Researcher: How does a nanobody grip a stretch of beta strands where greasy and aromatic side chains sit among polar and charged ones? That is the problem posed by this site on a cupin domain-containing protein from Microbispora rosea.

The target is: MALDVAACADIIHAVGVWQHGPGVSTDTEADEVFVVLRGSATIEVENGPVLDVGPGDVVLMPGGARTVWTVHETLRKVYAVRP

The starting nanobody is: QVQLVESGGGLVQAGGSLRLSCAASGFTGPIFSMAWYRQAPGKEREWVAAIDVILGSTKYADSVKGRFTISRDNAKNTVYLQMNSLKPEDTAVYYCYVDSLDEYWGQGTQVTVSA

This is the structural model for those sequences.
């Protein structure tokens, strides 16, 4: 599926880079897609799956999902969030 | 040249408060996030809190959530860590971290919490 520049502006609020060192954090997720560039984490989704993520993985997070992130190796991701 | 200058550390009794500051200067590229890490003697450096500069959102290690607050002064490129209800286990060297086109670390500021 091809998107033009105007259609992308309607779908994407922001694009950024995030890094999280080893540790445990609890979060309420934005409606986002991210690509893991390096590192590893286990993401426990409340009333949902447990995800193990590493480099090259693409993850779709529905907005409002409650999660626990256990970061094993410093995780760096590129993300895009919806308006 | 990039400089990160931490301040605000010191000795405090358990239950007390401290506010750390990190003034960041000399950046020519985008800043993606700013964070605090800490390292206690004999332990590995651990992530404490971070602020996403693009979104403005904050995240905390579960061990400090509800007690520590990270904030940023956009006009001064300064990040703060307000530390309340301090415990002896919070004793560590606290490091400022900036994620930009490269990763930048401060020299650290000592926080000591006495029983």
């Amino acid at each position: 599926m091809a998107l033009d520049v105007a259609a992308c502006a309607d779908i994407i609020h922001a694009v950024g880079v995030w890094q999280h060192g080893p540790g445990v954090s609890t979060d309420t997720e934005a409606d986002e897609v991210f690509v893991v560039l390096r590192g590893s984490a286990t993401i426990e989704v409340e009333n949902g799956p447990v995800l193990d993520v590493g480099p090259g993985d693409v993850v779709l997070m529905p907005g409002g999902a409650r999660t626990v992130w256990t970061v094993h190796e410093t995780l760096r991701k590129v993300y895009a969030v919806r308006p | 040249q990039v400089q990160l200058v931490e301040s605000g550390g010191g000795l405090v009794q358990a239950g007390g408060s401290l506010r750390l500051s990190c003034a960041a200067s000399g950046f020519t590229g985008p800043i993606f996030s700013m964070a605090w890490y800490r390292q206690a003697p004999g332990k590995e450096r651990e992530w404490v809190a971070a602020i996403d500069v693009i979104l403005g959102s904050t995240k905390y290690a579960d061990s400090v959530k509800g007690r520590f607050t990270i904030s940023r002064d956009n006009a001064k490129n300064t990040v703060y860590l307000q530390m309340n209800s301090l415990k002896p286990e919070d004793t560590a060297v606290y490091y400022c971290y900036v994620d930009s086109l490269d990763e930048y670390w401060g020299q650290g500021t000592q926080v000591t919490v006495s029983a």

Modeller: Numbering is sequential along each chain, with no antibody scheme. Every structure and effect here is a computed prediction, with no lab measurement behind it.

Researcher: Substitutions always refer to the binder. How would you describe the impact of D52Y+E103D on binding?

Modeller: Strongly negative, most likely. In the starting design, CDR2's Asp52 rests against target Trp18 and hydrogen-bonds to target Tyr79, while CDR3's Glu103 pairs with target Arg38. The variant has no reliable pose, so I cannot separate the two substitutions.

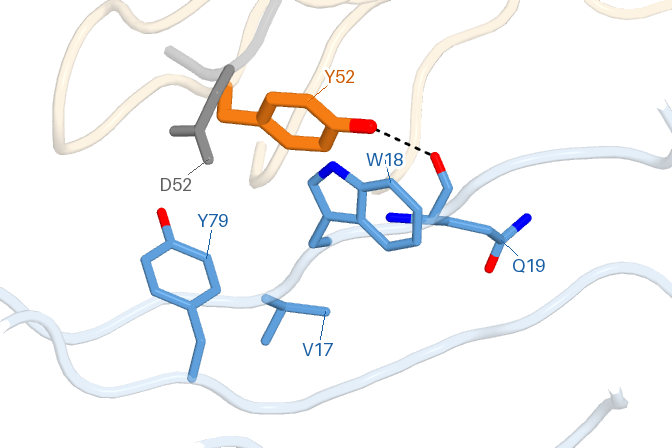
D52Y beside target Val17, Trp18, Gln19 and Tyr79, with the old side chain gray, the new one orange and target residues blue. Throughout, dashed lines are the polar contacts of just the one model drawn; the text goes by what most predictions agree on, which may be fewer bonds.

Researcher: Does K59Y reduce the binder's affinity?

Modeller: Yes, it is predicted to. Lys59 in CDR2 lies against target Trp18 and forms a salt bridge with target Asp27. Tyrosine touches both but gives up the charge pairing, apparently without enough in return.

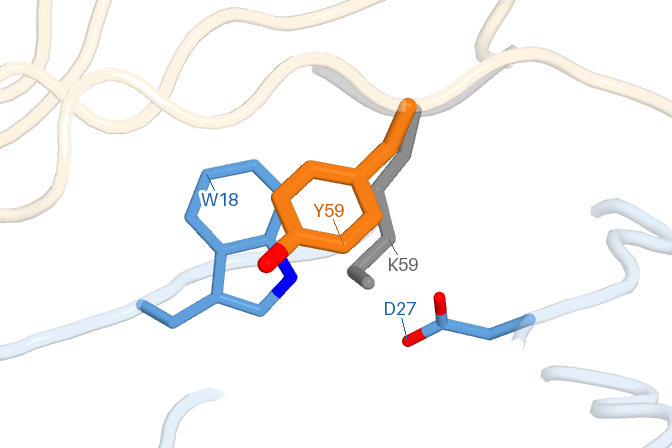
K59Y with target Trp18 and Asp27.

Researcher: What's the binding outcome of K59L+D99L?

Modeller: A predicted improvement, making this the current lead. Leu59 loses the salt bridge too, but touches target Ser25 as well as Trp18 and Asp27. In CDR3, Leu99 trades aspartate's bridge to target Arg76 for nonpolar contact with target Val17, and binder Glu103 takes over Arg76. Better packing may be the reason, though neither leucine can be credited alone.

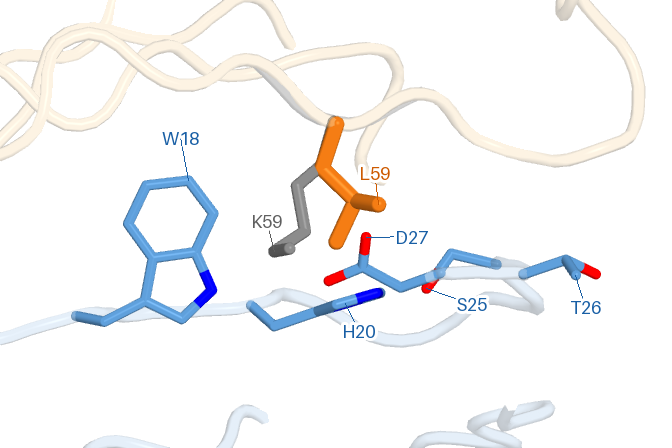
K59L with target Trp18, Ser25 and Asp27.

Researcher: Give me a call on D52K: keep, cut, or indifferent?

Modeller: Cut; modelled binding worsens sharply, and no dependable pose emerges. A long, positive side chain probably cannot fit where the short aspartate meets target Trp18 and Tyr79.

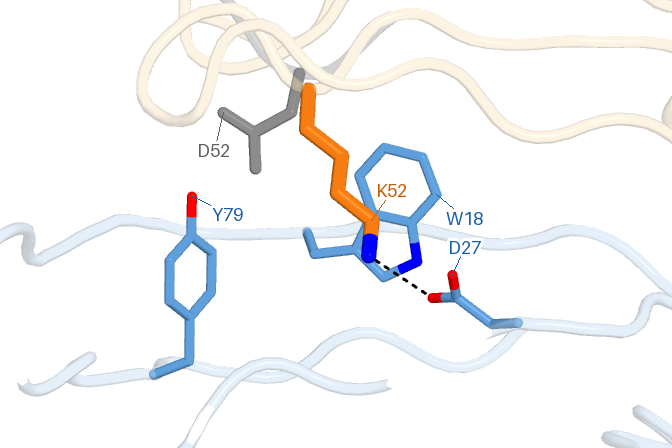
D52K with target Trp18, Asp27 and Tyr79.

Researcher: How would you describe the impact of D52F+Y97S?

Modeller: Very negative, most likely. Phe52 still touches target Trp18 but cannot hydrogen-bond to Tyr79, and Ser97 in CDR3 loses tyrosine's bond to target Gln19. Binder Ser33 and Ala50 also come off Trp18, suggesting a wider disturbance that either substitution might cause.

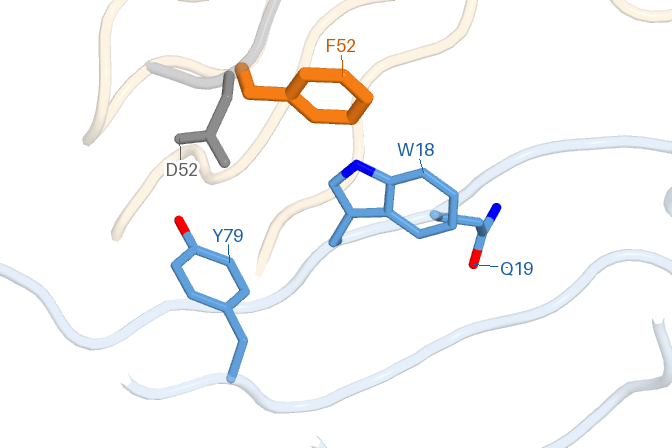
D52F with target Trp18, Gln19 and Tyr79.

Researcher: Does E103D alone reduce affinity?

Modeller: No, it raises predicted affinity and joins the current lead. Both acids form a salt bridge with target Arg76, so the contacts don't explain the gain. It does suggest that D52Y was the trouble in their earlier pairing.

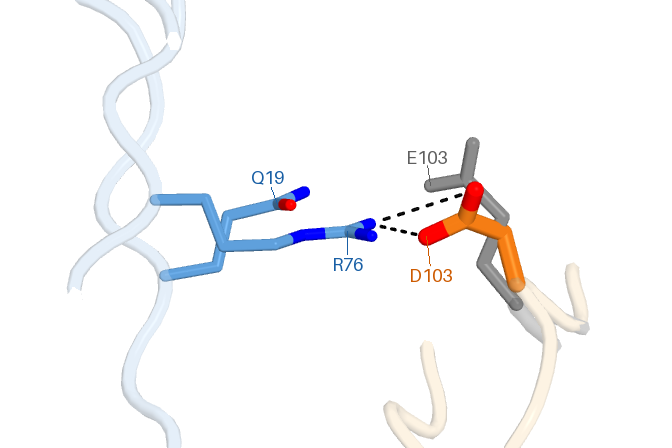
E103D with target Gln19 and Arg76.

Researcher: What's the binding outcome of F32Y?

Modeller: No meaningful shift is predicted. Either ring at this CDR1 position leans on target Val17, and the hydroxyl adds no contact. Phe32 stays.

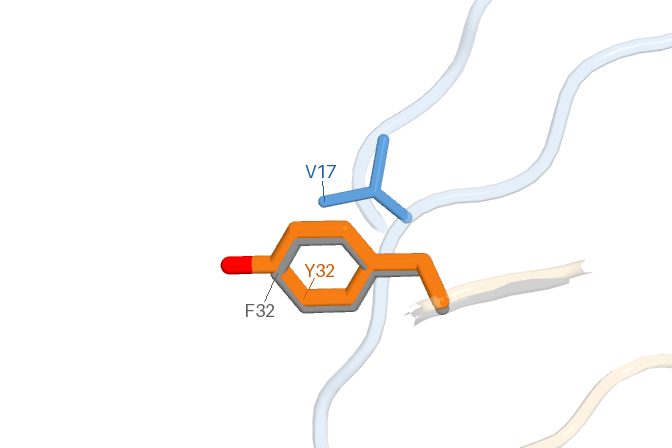
F32Y with target Val17.

Researcher: Keep, cut, or indifferent on F32M+L55Y?

Modeller: Cut; expected binding falls steeply. Met32 still meets target Val17. In CDR2, Leu55 touches target Tyr79, whereas tyrosine also reaches His13, Ala14, Ala30 and Val81. However, the binder's framework loses hydrogen bonds from Tyr37 and Trp47 to the backbone of target Gly21 and Pro22. The pair may shift the whole binder.

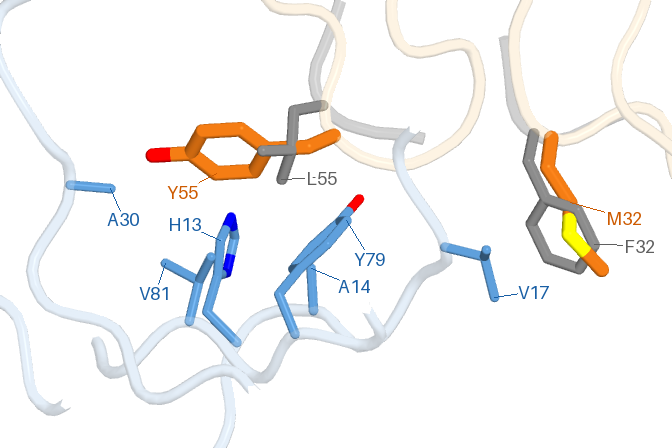
F32M+L55Y with target His13, Ala14, Val17, Ala30, Tyr79 and Val81.

Researcher: How would you describe the impact of Y97N?

Modeller: Positive, most likely, and it enters the current lead. Tyr97 lies against target Gln19 and hydrogen-bonds to it, while asparagine only grazes it. Binder Leu99 now contacts Gln19, and Asp103 leaves target Arg76 to hydrogen-bond with Gln19. Removing the ring may let these neighbours settle better.

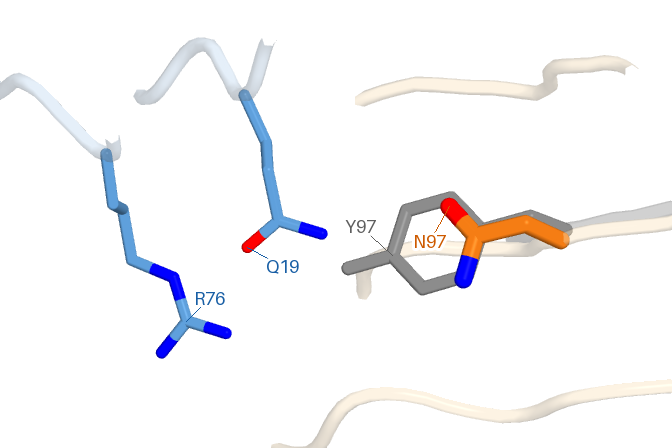
Y97N with target Gln19 and Arg76.

Researcher: Does I54E reduce affinity?

Modeller: No, predicted affinity stays about level. Ile54 in CDR2 only brushes target Ala14, Val15, Gly16 and Tyr79. Glutamate rests on Ala14, and binder Asp52 gains contact with Tyr79, but binder Leu99 leaves target Val17. These changes may cancel, and Ile54 stays.

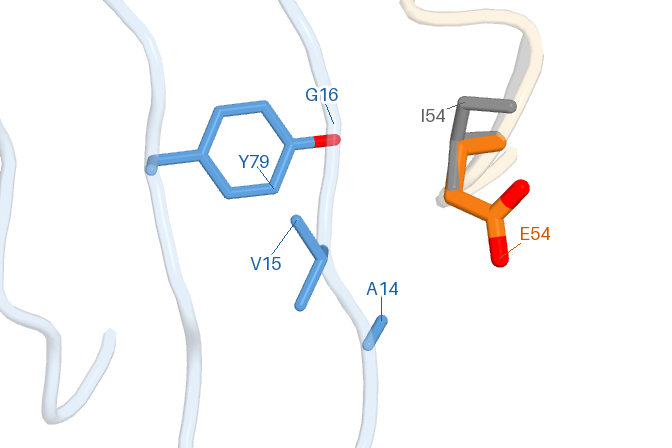
I54E with target Ala14, Val15, Gly16 and Tyr79.

Researcher: What's the binding outcome of D103Y?

Modeller: A large predicted reduction. Tyrosine keeps the hydrogen bond to target Gln19 and also lies against it, while binder Leu99 moves from Gln19 to target Trp18. The ring may crowd its neighbour, or the lost charge may matter.

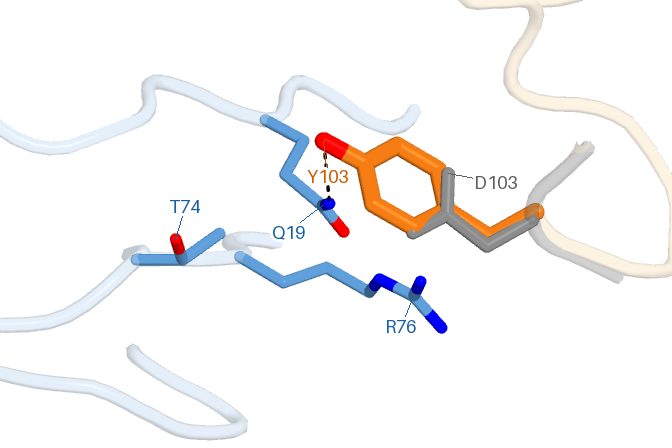
D103Y with target Gln19, Thr74 and Arg76.

Researcher: Give me a call on S33M+L55M.

Modeller: Cut; computed binding is much worse. In CDR1, Met33 extends serine's contact with target Trp18 to Gln19, while Met55 reaches beyond target Tyr79 to His13 and Val81. Yet binder Ala50 and Asp52 both lose Trp18. I suspect crowding around that ring, though neither substitution is isolated.

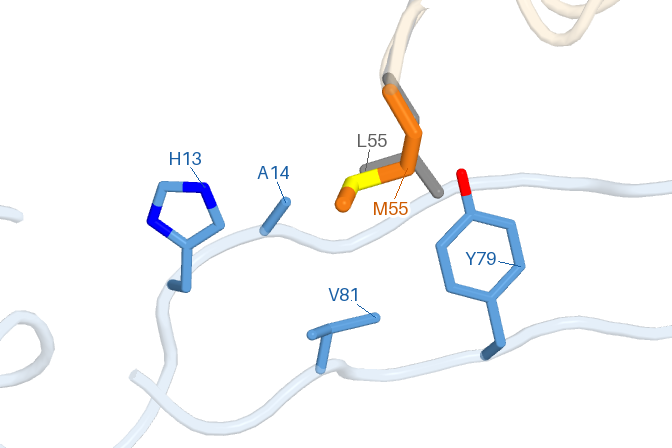
L55M with target His13, Ala14, Tyr79 and Val81.

Researcher: How would you describe the impact of L99Y+D103S?

Modeller: Strongly negative, most likely. The pair replaces the leucine covering target Val17 and Gln19 and the aspartate bonded to Gln19. The resulting pose is too uncertain to show which matters more.

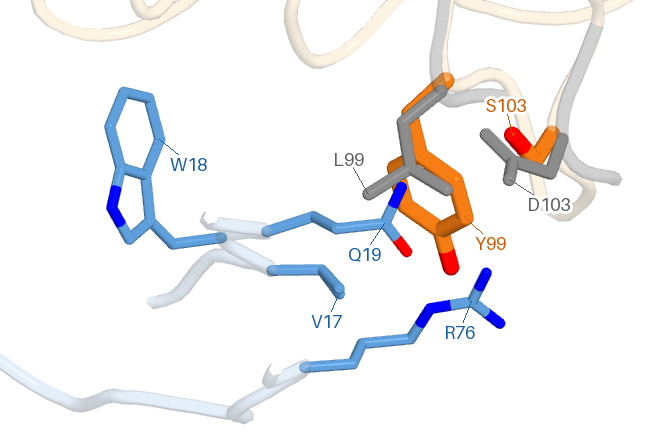
L99Y+D103S laid onto the earlier design's pose, with target Val17, Trp18, Gln19 and Arg76.

Researcher: Does I54D reduce affinity?

Modeller: Yes, in the prediction. Aspartate skims target Val15, Gly16 and Tyr79 and no longer reaches Ala14. Glutamate was tolerated, so charge alone is an unlikely cause. The shorter acid may hold its charge near the surface with no compensating contact.

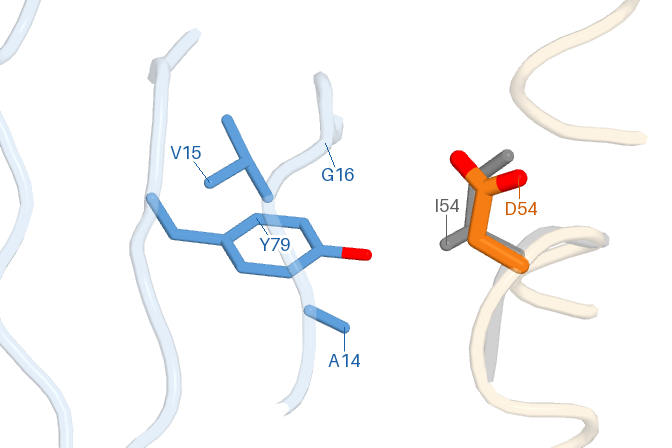
I54D with target Ala14, Val15, Gly16 and Tyr79.

Researcher: What's the binding outcome of L59Y?

Modeller: A predicted reduction. Tyrosine keeps target Trp18 and Asp27 but loses Ser25. Having fallen short of both lysine and leucine, the rigid ring seems a poor shape for this spot.

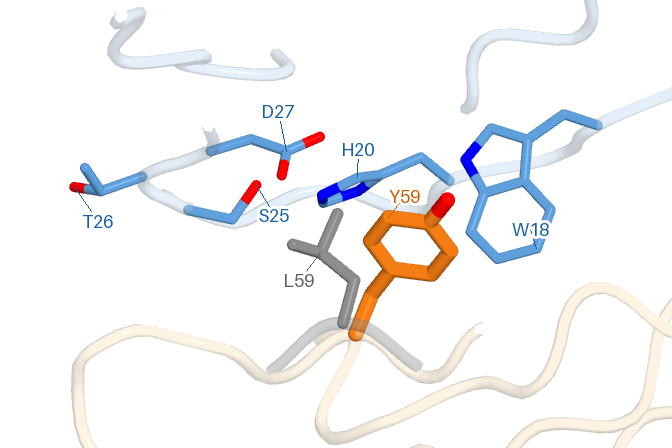
L59Y with target Trp18, Ser25 and Asp27.

Researcher: Keep, cut, or indifferent on D52E+L59R?

Modeller: Cut; modelled binding drops a long way. Glu52 retains target Trp18 and the bond to Tyr79. Arg59 keeps leucine's contacts and adds target Trp69, a hydrogen bond to Ser25 and salt bridges with Asp27 and Glu29. The contacts don't explain the loss, and either substitution could be responsible.

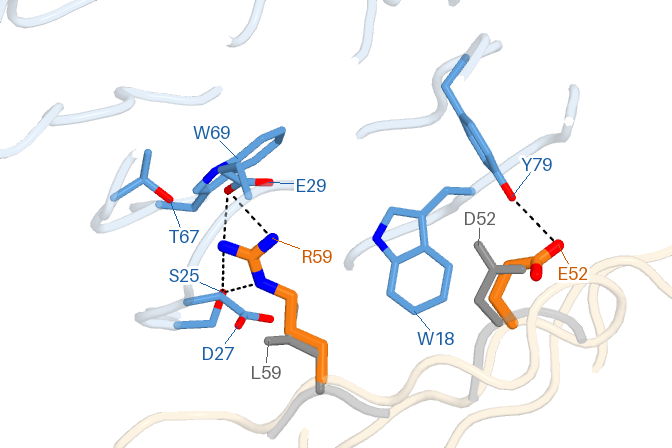
D52E+L59R with target Trp18, Ser25, Asp27, Glu29, Trp69 and Tyr79.

Researcher: How would you describe the impact of D52L?

Modeller: Severely negative, most likely, with no trustworthy pose. Leucine is close to aspartate in shape but cannot hydrogen-bond to target Tyr79, which suggests this position needs polarity as well as compactness.

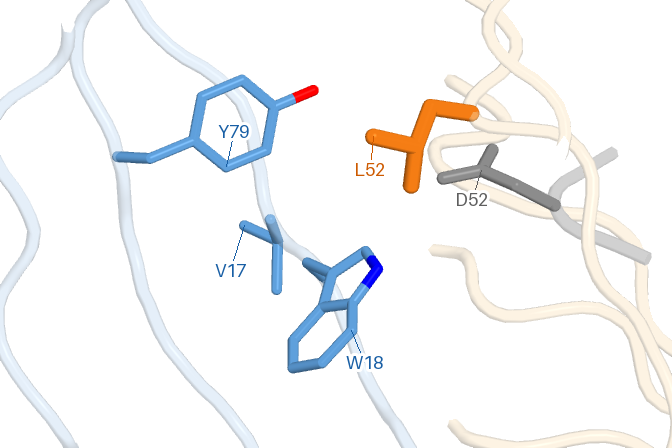
D52L with target Val17, Trp18 and Tyr79.

Researcher: Does L55N reduce affinity?

Modeller: Yes, expected affinity falls. Asparagine replaces leucine's packing against target Tyr79 with a hydrogen bond to it. An amide must shed water to make that bond, which may not repay the lost nonpolar contact.

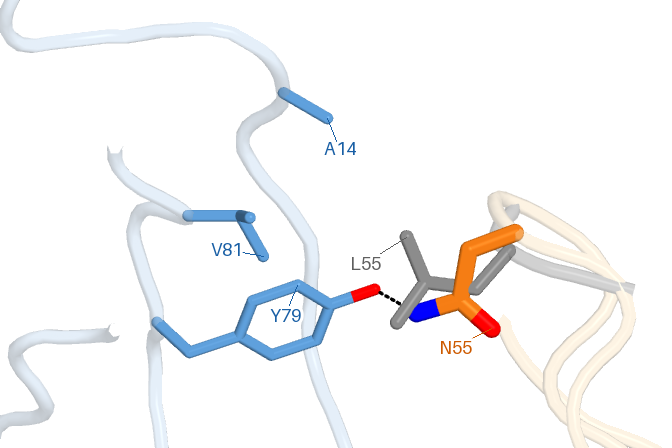
L55N with target Ala14, Tyr79 and Val81.

Researcher: What's the binding outcome of I51F?

Modeller: No meaningful shift in the prediction. Either side chain at this CDR2 position scarcely reaches target Trp18, so Ile51 stays.

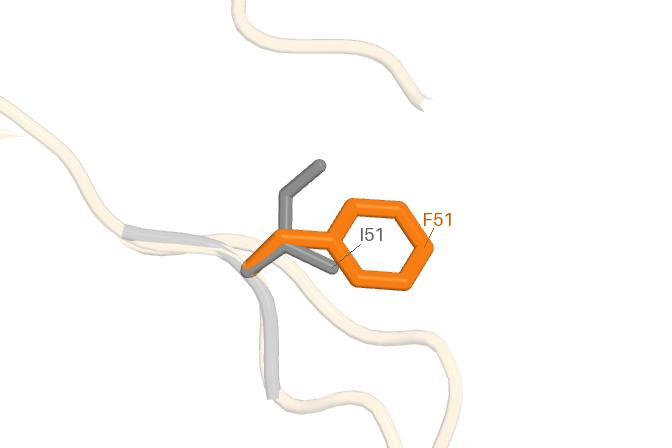
I51F, with no target residue close enough to be drawn.

Researcher: Which design comes out best overall?

Modeller: The one carrying K59L+Y97N+D99L+E103D. It has a confidently modelled interface and far better predicted binding than the starting design.

Its sequence is: QVQLVESGGGLVQAGGSLRLSCAASGFTGPIFSMAWYRQAPGKEREWVAAIDVILGSTLYADSVKGRFTISRDNAKNTVYLQMNSLKPEDTAVYYCNVLSLDDYWGQGTQVTVSA

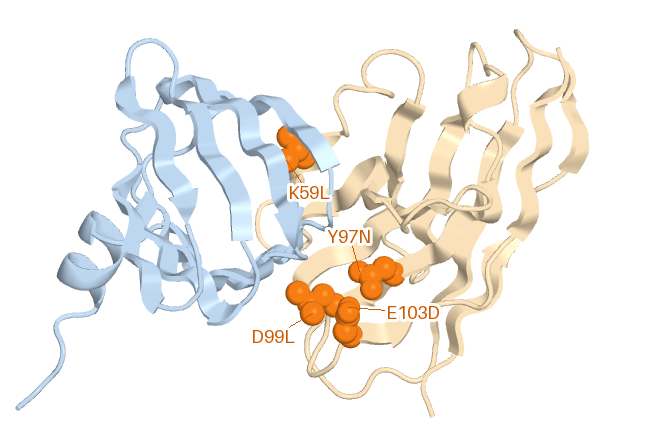
The whole final complex, with the target pale blue, the binder pale orange and side chains that differ from the start as orange spheres.

Researcher: So what does this target want from a binder?

Modeller: The predictions favor compact side chains around target Trp18, namely binder Ser33, Ala50 and Asp52, with Leu59 alongside. Asp52 also bonds to target Tyr79, and every variant replacing it fares far worse. Nonpolar Leu55 suits Tyr79, while target Val17 takes Leu99 and either phenylalanine or tyrosine at binder position 32. Near target Gln19, they favor Asn97 over tyrosine and a short acid, Asp103, to make the hydrogen bond.

The framework supplies the rest, though no variant changes it: binder Tyr37 and Trp47 hold the target's Gly21 and Pro22 loop, and Asp62 and Lys65 bond along its Val24 to Thr26 strand.

The predictions argue against tyrosine at binder positions 59 and 103, aspartate at 54 and asparagine at 55. They also warn against chasing extra contacts or salt bridges, since several variants that gain them are predicted to bind much worse.